Designing a minibinder against a gibberellin regulated protein

The target is a gibberellin regulated protein from flowering plants (Mesangiospermae), possibly a single domain of it: MLSEKAKELENPSGPIHKEGGEGSLTIGQCPAACNVRCSATSHKKPCLFYCNYCCNKCLCVPSGTYGHKEECPCYNNWKTQEGGPKCP

The starting design is a 78-residue minibinder: GMSKKELKREIKKALKILEKLAKEAEKMPELKQNAENHIEMAKTALNDPKMPKEEVANILSFAIRAIRYIRRKLKAAQ

The two are predicted to dock like this:
């Protein structure tokens, strides 16, 4: 069903920063970690979208509902094209 | 590499698989939620013509890895 060309994309392109808490989660743990991270925002749907997107690359989500991004350098350093933070 | 059009074509295929897996994972809430999160990413990529190609490629890559993971967990639960 998926093409052989698409299967080459199993490993995301780009560097994954391994320092700090990177790799502390499995991809199966990203939903629960992001549910906690996004539990305090009124903008839950976009928060969950970007949190899960970033967790799938970095395998790390900062503790609490805000801040603490130094725990997850990959998560913290990922920026939008405009230079703002990608990950909540 | 793949063009954005080719990436979106493959994302449509991954979306169909994820929707099936979410139904199969009904009794395993964390697996179902994982599938649903990837469904939302896939739909966003298909509905946002301005999404950068790299982000579309990432979404496809994440979906493929999630599909293999969810299938493995569903098989192990049999």
């Amino acid at each position: 069903m998926l093409s052989e060309k698409a299967k080459e994309l199993e490993n995301p392109s780009g560097p994954i920063h391994k320092e700090g808490g990177e790799g502390s989660l499995t991809i199966g743990q990203c939903p629960a970690a992001c549910n906690v991270r996004c539990s305090a925002t009124s903008h839950k749907k976009p928060c969950l979208f970007y949190c899960n997107y970033c967790c799938n690359k970095c395998l790390c989500v900062p503790s609490g509902t805000y801040g603490h991004k130094e725990e997850c350098p990959c998560y913290n350093n990922w920026k939008t094209q405009e230079g703002g933070p990608k990950c909540p | 590499g793949m063009s954005k059009k080719e990436l979106k074509r493959e994302i449509k295929k991954a979306l169909k698989i994820l929707e099936k897996l979410a139904k199969e994972a009904e009794k395993m809430p964390e697996l179902k939620q994982n599938a649903e999160n990837h469904i939302e990413m896939a739909k966003t990529a298909l509905n946002d013509p301005k999404m950068p190609k790299e982000e579309v490629a990432n979404i496809l890559s994440f979906a493929i890895r999630a599909i293999r993971y969810i299938r493995r967990k569903l098989k192990a639960a049999q």

The site has two main parts. One is the target's N-terminal stretch, Met1 to Glu10, which meets binder helix 1 and one side of helix 3. The other lies against binder helices 2 and 3. Here the target offers nonpolar surface at Ile27, Gly28 and Pro31, aromatic rings at Phe49 and Tyr53, and polar groups at Asn52, Asn56 and Lys57.

Each round makes one or more replacements in the template, meaning the best design so far. Every gain, loss or lack of effect described here is a computational estimate, as is every structure; nothing has been measured.

1. Binder Phe62 to Tyr leaves predicted binding unchanged. Either ring, projecting from helix 3, rests against target Tyr53, Asn56 and Lys57. The added hydroxyl forms a hydrogen bond to the backbone of target Tyr53, which may only repay the cost of taking a polar group out of water. The starting design remains the template.

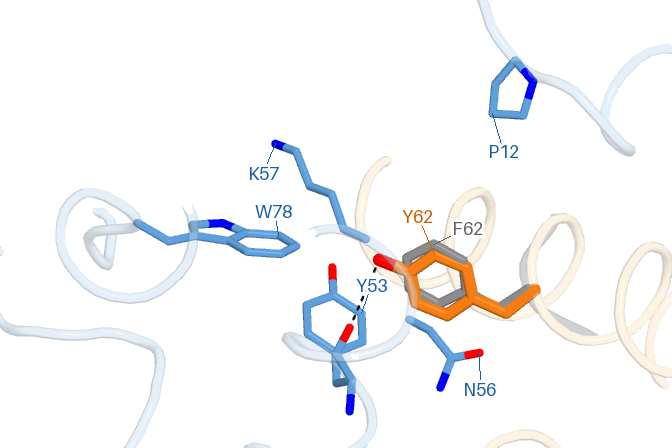
Binder Phe62 to Tyr beside target Tyr53, Asn56 and Lys57, with the old side chain gray, the new one orange and target residues blue. Dashes in these pictures mark polar contacts in a single prediction; the text follows the consensus of the predictions, so the two can differ.

2. With binder Thr44 to Glu and Arg68 to His, the design ranks about level with the template. Position 44, on helix 2, still touches target Phe49. On helix 3, a salt bridge and packing with target Glu10 give way to a hydrogen bond, so that charge pair appears replaceable in this combination. Neither replacement is kept.

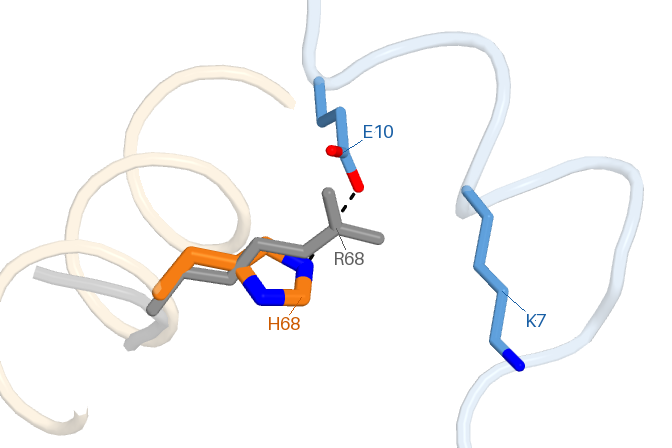
Binder Arg68 to His, with target Lys7 and Glu10.

3. Binder His38 to Tyr makes predicted binding much weaker. This helix 2 position keeps its hydrogen bond to target Asn56 and even adds packing there. Nearby, however, binder Asn37 loses its hold on target Asn52, and other helix 2 contacts rearrange. The larger ring may fit only by disturbing its neighbors, and the template retains histidine.

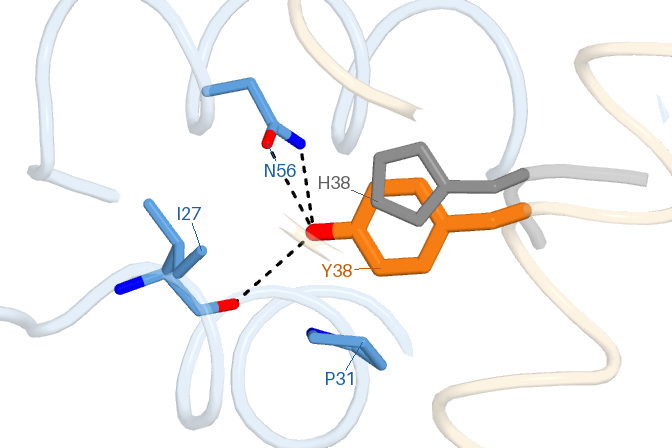
Binder His38 to Tyr, with target Ile27, Pro31 and Asn56.

4. Binder Asn34 to Leu, together with Phe62 to Tyr, improves predicted binding. On helix 2, Asn34 touches target Pro31, whereas leucine also reaches target Ile27. Binder Tyr62 keeps the packing partners of the phenylalanine. Since the tyrosine alone is neutral in round 1, the gain points to Leu34, at least alongside Tyr62, probably because a hydrocarbon suits this nonpolar patch better than an amide. Both replacements enter the template.

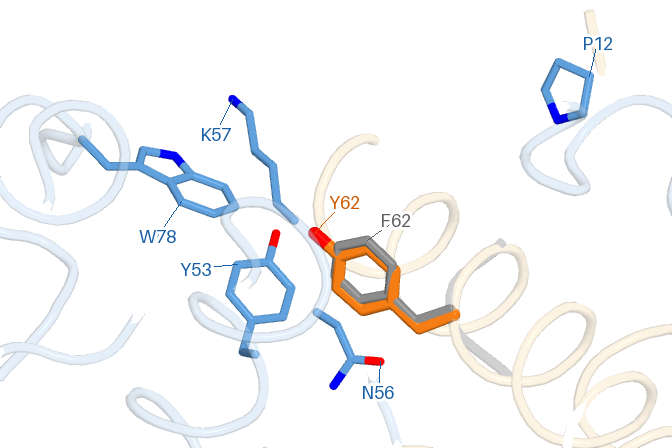
Binder Phe62 to Tyr among target Pro12, Tyr53, Asn56, Lys57 and Trp78.

5. Predicted binding holds steady after binder Ala14 to Val and Ser61 to Gly. Valine on helix 1 makes fuller contact with target Leu2, while glycine on helix 3 gives up serine's packing on target Leu9 and its hydrogen bond to that residue's backbone. The effects may cancel, or both may be small. The template stays as it is.

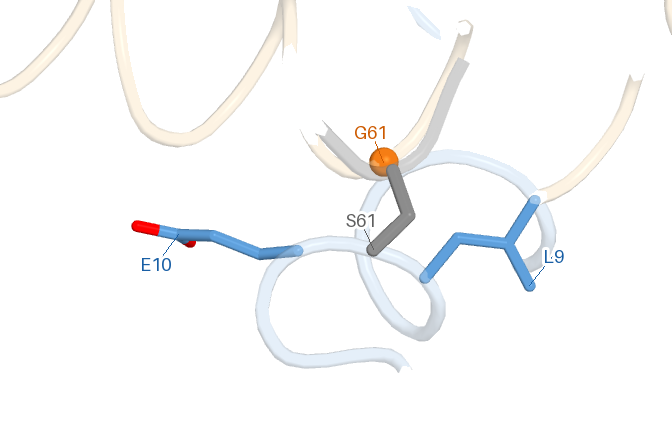
Binder Ser61 to Gly, with target Leu9 and Glu10.

6. Binder His38 to Val and Asn58 to Met are together expected neither to help nor to hurt. Valine cannot maintain the hydrogen bond to target Asn56. Methionine, on helix 3, trades a hydrogen bond to target Tyr53 for broader packing across target Tyr53, Lys57 and Trp78. That extra surface may offset the lost polar contacts. The pair is not carried forward.

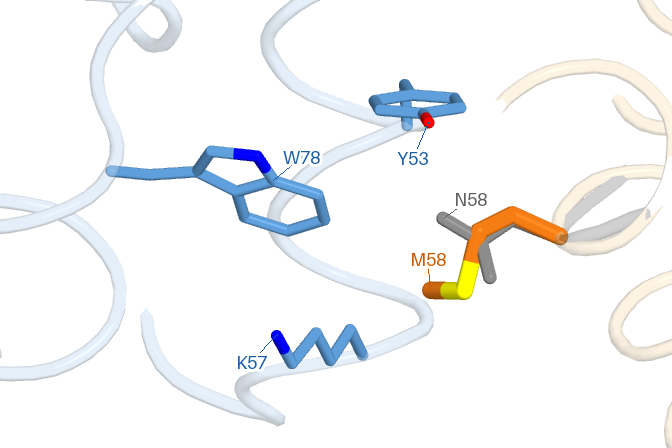
Binder Asn58 to Met beside target Tyr53, Lys57 and Trp78.

7. Binder Tyr62 to Trp with Arg65 to Met ranks far lower. In the template, these helix 3 residues cover target Tyr53, Asn56, Lys57 and Ile27, and the arginine donates a hydrogen bond to the backbone of target Asn56. The variant cannot be placed reliably on the target, so its contacts are unknown. Tryptophan's bulk, methionine's lack of a donor group, or both could matter. The pair is dropped.

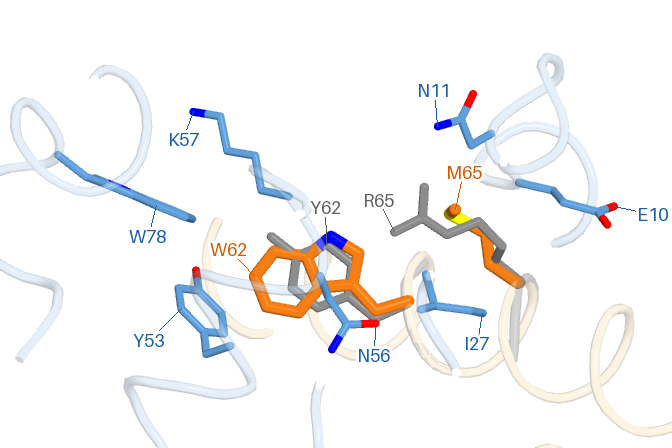
Binder Tyr62 to Trp and Arg65 to Met, overlaid on the template's pose, with target Ile27, Tyr53, Asn56 and Lys57.

8. After binder Glu10 to Arg and Glu54 to Ile, predicted binding is unchanged. The binder's Glu10, on helix 1, lies against target Ser3 and Ala6 and accepts a hydrogen bond from the Ser3 backbone; arginine finds no lasting partner. Binder position 54, on helix 3, makes no stable contact with either side chain. These helix 1 contacts seem to contribute little, and the template is retained.

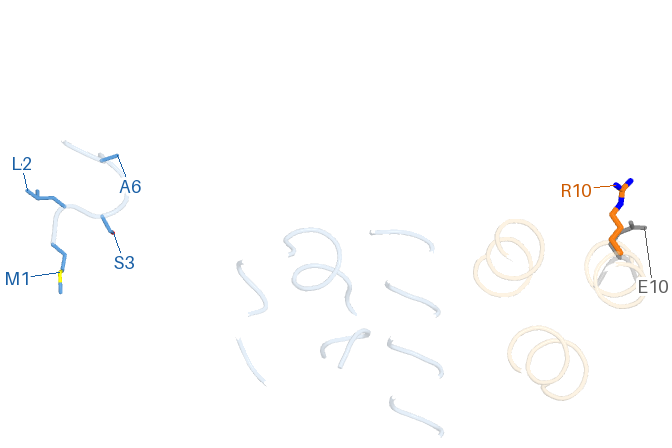
Binder Glu10 to Arg, with target Met1, Leu2, Ser3 and Ala6.

9. Binder Thr44 to Ile plus Ala66 to Met reduces predicted binding. Isoleucine keeps the contact with target Phe49, and methionine extends from helix 3 onto target Ile27, which alanine only grazes. Meanwhile binder Leu34 loses target Ile27, binder Gln33 loses target Pro31, and binder Asn37 loses its hydrogen bond to target Asn52. Methionine may compete for surface already in use, although the two replacements cannot be separated. Neither is adopted.

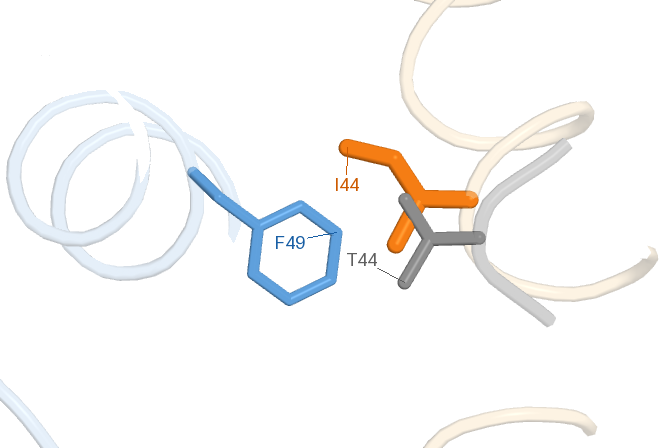
Binder Thr44 to Ile next to target Phe49.

10. Combining binder Glu10 to Leu with Tyr69 to Leu is expected to hurt. Leu10 lets go of target Ser3 and Ala6, while Leu69, on helix 3, keeps target Ile27 but loses Gly28. The binder shifts, and its Leu34 and Met41 leave target Ile27 and Tyr53, respectively. Because round 8 tolerates losing the same helix 1 contacts, the missing aromatic ring is the likelier cause, though it is not tested alone. The template stands.

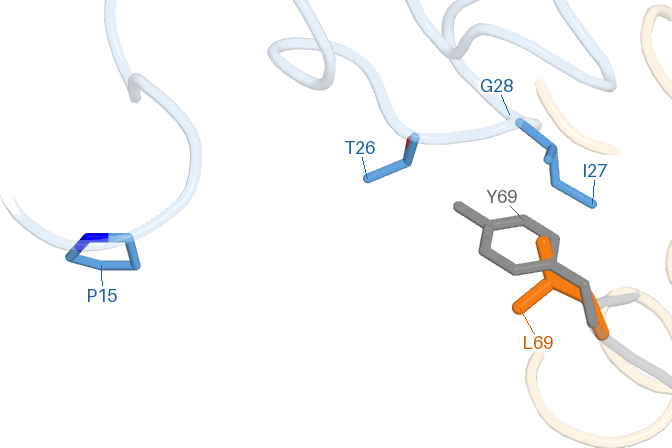
Binder Tyr69 to Leu, with target Pro15, Thr26, Ile27 and Gly28.

11. Binder Arg65 to Asn has no clear effect on predicted binding. The shorter side chain gives up target Ile27 and the hydrogen bond to the backbone of target Asn56, and settles against target Asn11. Arginine's contacts therefore look dispensable, at least when a small polar residue takes its place. With no gain, Arg65 stays.

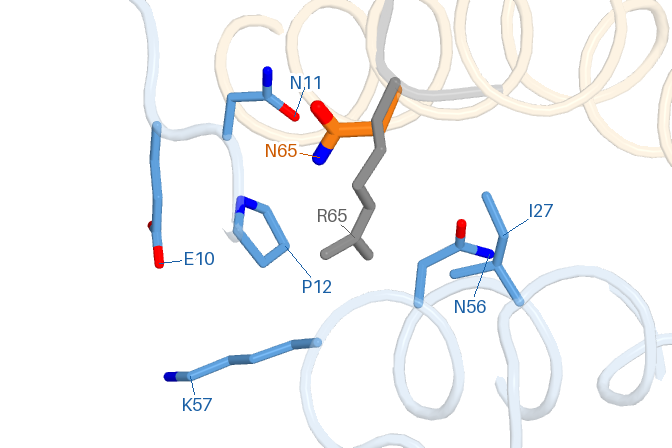
Binder Arg65 to Asn among target Asn11, Ile27 and Asn56.

12. Binder Arg72 to Tyr ranks about the same as the template. Neither side chain, late in helix 3, engages the target consistently, which probably explains why exchanging a charge for an aromatic ring matters so little. The replacement is set aside.

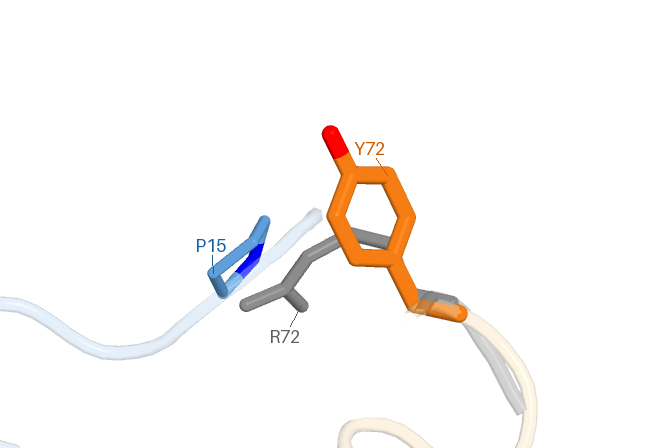
Binder Arg72 to Tyr, with target Pro15.

13. Binder Glu54 to Ser and Ile64 to Leu leave predicted binding where it is. Position 54 again has no lasting partner. Ile64, on helix 3, touches target Leu2, Ala6 and Glu10, and the differently branched leucine does not sustain these contacts. The contacts alone do not explain why this loss is tolerated. Neither replacement goes forward.

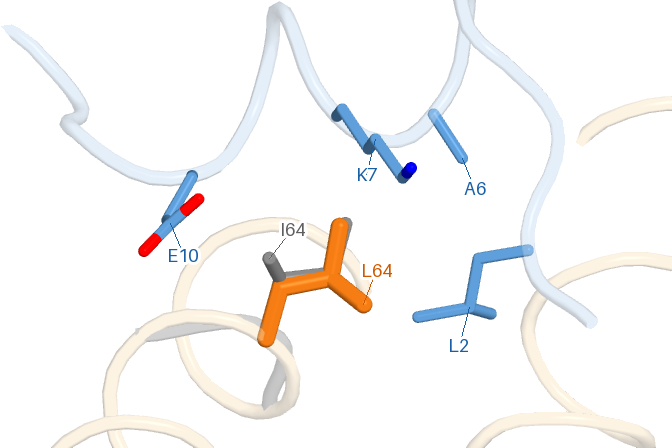
Binder Ile64 to Leu beside target Leu2, Ala6, Lys7 and Glu10.

14. Predicted binding is unchanged by binder Glu6 to Asp and Lys13 to Arg. Both helix 1 replacements preserve charge. Position 6 makes no stable contact either way, while position 13 loses its hydrogen bond to the backbone of target Met1 and merely brushes the N-terminus. Chain ends are often mobile, so a bond there may be worth little. The template is kept.

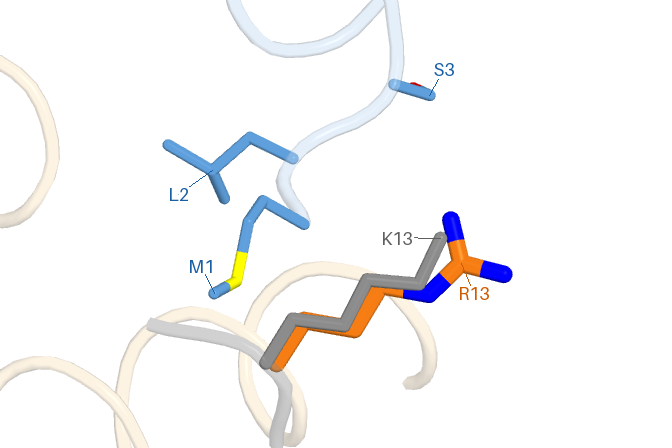
Binder Lys13 to Arg, with target Met1, Leu2 and Ser3.

15. Binder Ile67 to Ala with Arg68 to Lys is predicted to be neutral. Position 67, on helix 3, has no persistent target contact to lose. Lysine reproduces arginine's packing and salt bridge with target Glu10, as suits another long, positively charged side chain. The template takes neither.

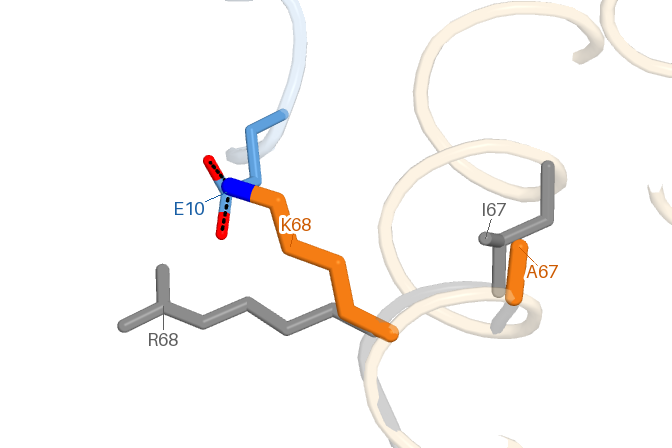
Binder Arg68 to Lys and Ile67 to Ala, with target Glu10.

16. Binder Asn37 to Met makes predicted binding stronger. Asparagine on helix 2 touches target Pro31 and forms a hydrogen bond to target Asn52; methionine gives up the bond and packs against both. Elsewhere, binder Ile17, Leu34 and Ile59 gain contact with target Leu2, Gly28 and Phe49, respectively. A flexible nonpolar side chain may let the whole interface seat more closely. This design becomes the template.

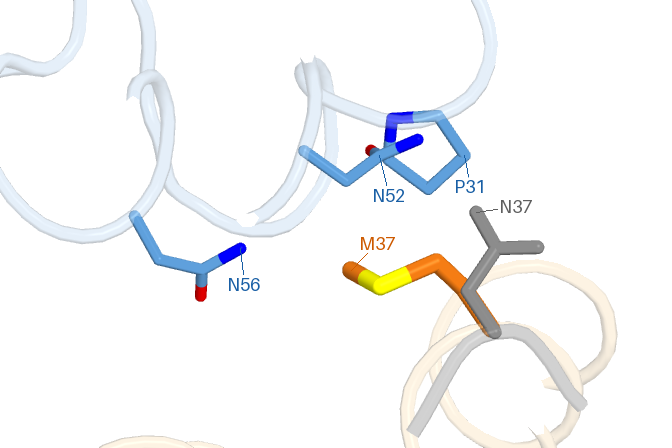
Binder Asn37 to Met beside target Pro31, Asn52 and Asn56.

17. With binder His38 to Gln and Tyr62 to Phe, the design ranks lower. Glutamine preserves the hydrogen bond to target Asn56. Phenylalanine keeps the ring's packing and adds target Pro12, but cannot bond to the backbone of target Tyr53. Binder Leu34, Met37 and Ile59 also lose target Gly28, Pro31 and Phe49, respectively, suggesting a looser fit that either replacement could cause. His38 and Tyr62 remain.

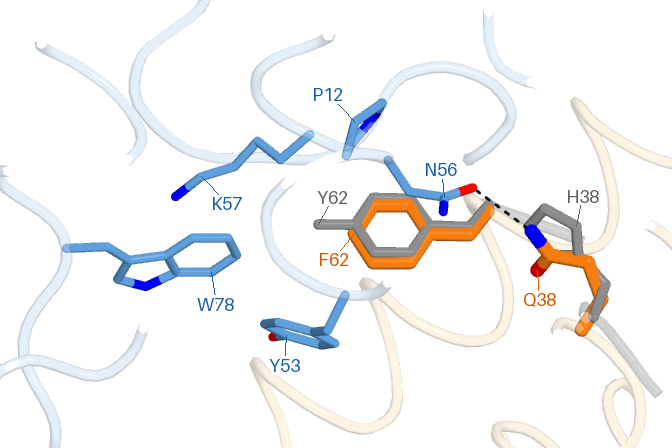
Binder Tyr62 to Phe and His38 to Gln, with target Pro12, Tyr53, Asn56 and Lys57.

18. Binder Leu7 to Val makes no appreciable difference to predicted binding. Leucine on helix 1 only skims target Leu9, and the shorter valine has no regular contact. Binder Ile17 also slips off target Leu2, again suggesting a forgiving edge of the interface. Leucine is retained.

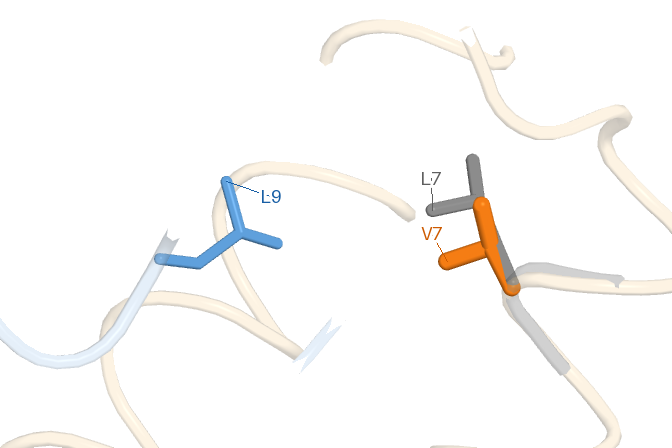
Binder Leu7 to Val, with target Leu9.

19. Binder Ile17 to Ala together with Arg65 to Met greatly reduces predicted binding. In the template, Ile17 rests on target Leu2, while Arg65 spans target Ile27 and the Asn56 backbone. No trustworthy arrangement emerges for the variant, so contacts cannot explain the drop. Met65 is shared with round 7 and is therefore suspect, but it is never tried alone, and round 11 shows that arginine itself can be spared. The pair is discarded.

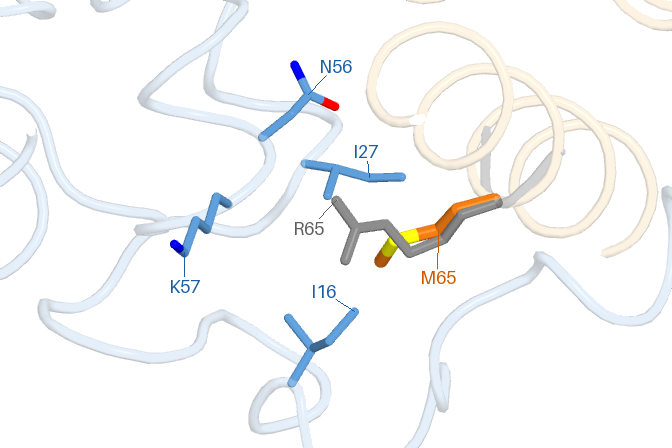
Binder Arg65 to Met, overlaid on the template's pose, with target Ile16, Ile27, Asn56 and Lys57.

The best design overall comes from round 16 and carries Asn34 to Leu, Asn37 to Met and Phe62 to Tyr. It ranks far higher than the start, and its interface is modelled with confidence. Its sequence is: GMSKKELKREIKKALKILEKLAKEAEKMPELKQLAEMHIEMAKTALNDPKMPKEEVANILSYAIRAIRYIRRKLKAAQ

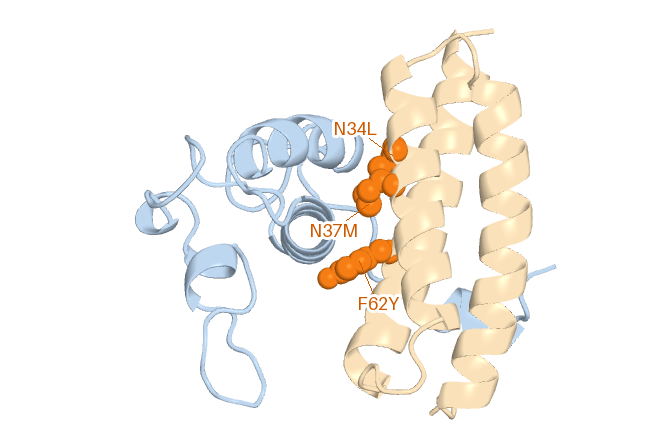
The whole final complex, with the target pale blue, the binder pale orange and side chains that differ from the start as orange spheres.

The predictions favor a binder whose helices 2 and 3 fit closely over the target surface from Ile27 and Pro31 across to Phe49, Tyr53 and Asn56. The clearest preference is for nonpolar side chains in place of amides at binder positions 34 and 37: leucine over target Ile27, Gly28 and Pro31, and methionine over target Pro31 and Asn52. Binder Met41 and Ile59 cover the target's aromatic rings, and binder Glu55 pairs with target Lys86, though none of these is varied.

Around this core, the favored design has tyrosine at binder position 62, although its hydroxyl brings no predicted gain alone. It keeps a compact histidine at 38, facing target Asn56, and an aromatic ring at 69, over target Ile27 and Gly28. Binder position 68 appears to accept arginine, lysine or histidine opposite target Glu10, and 65 accepts arginine or asparagine. Most replacements facing the target's N-terminal stretch leave predicted binding unchanged.

The predictions argue directly against tyrosine at binder position 38. They also disfavor, as pairs, Met65 with Trp62 or Ala17, Ile44 with Met66, Leu10 with Leu69, and Gln38 with Phe62. Added nonpolar surface is expected to help where it extends the packing around target Pro31 without displacing neighboring side chains from their partners.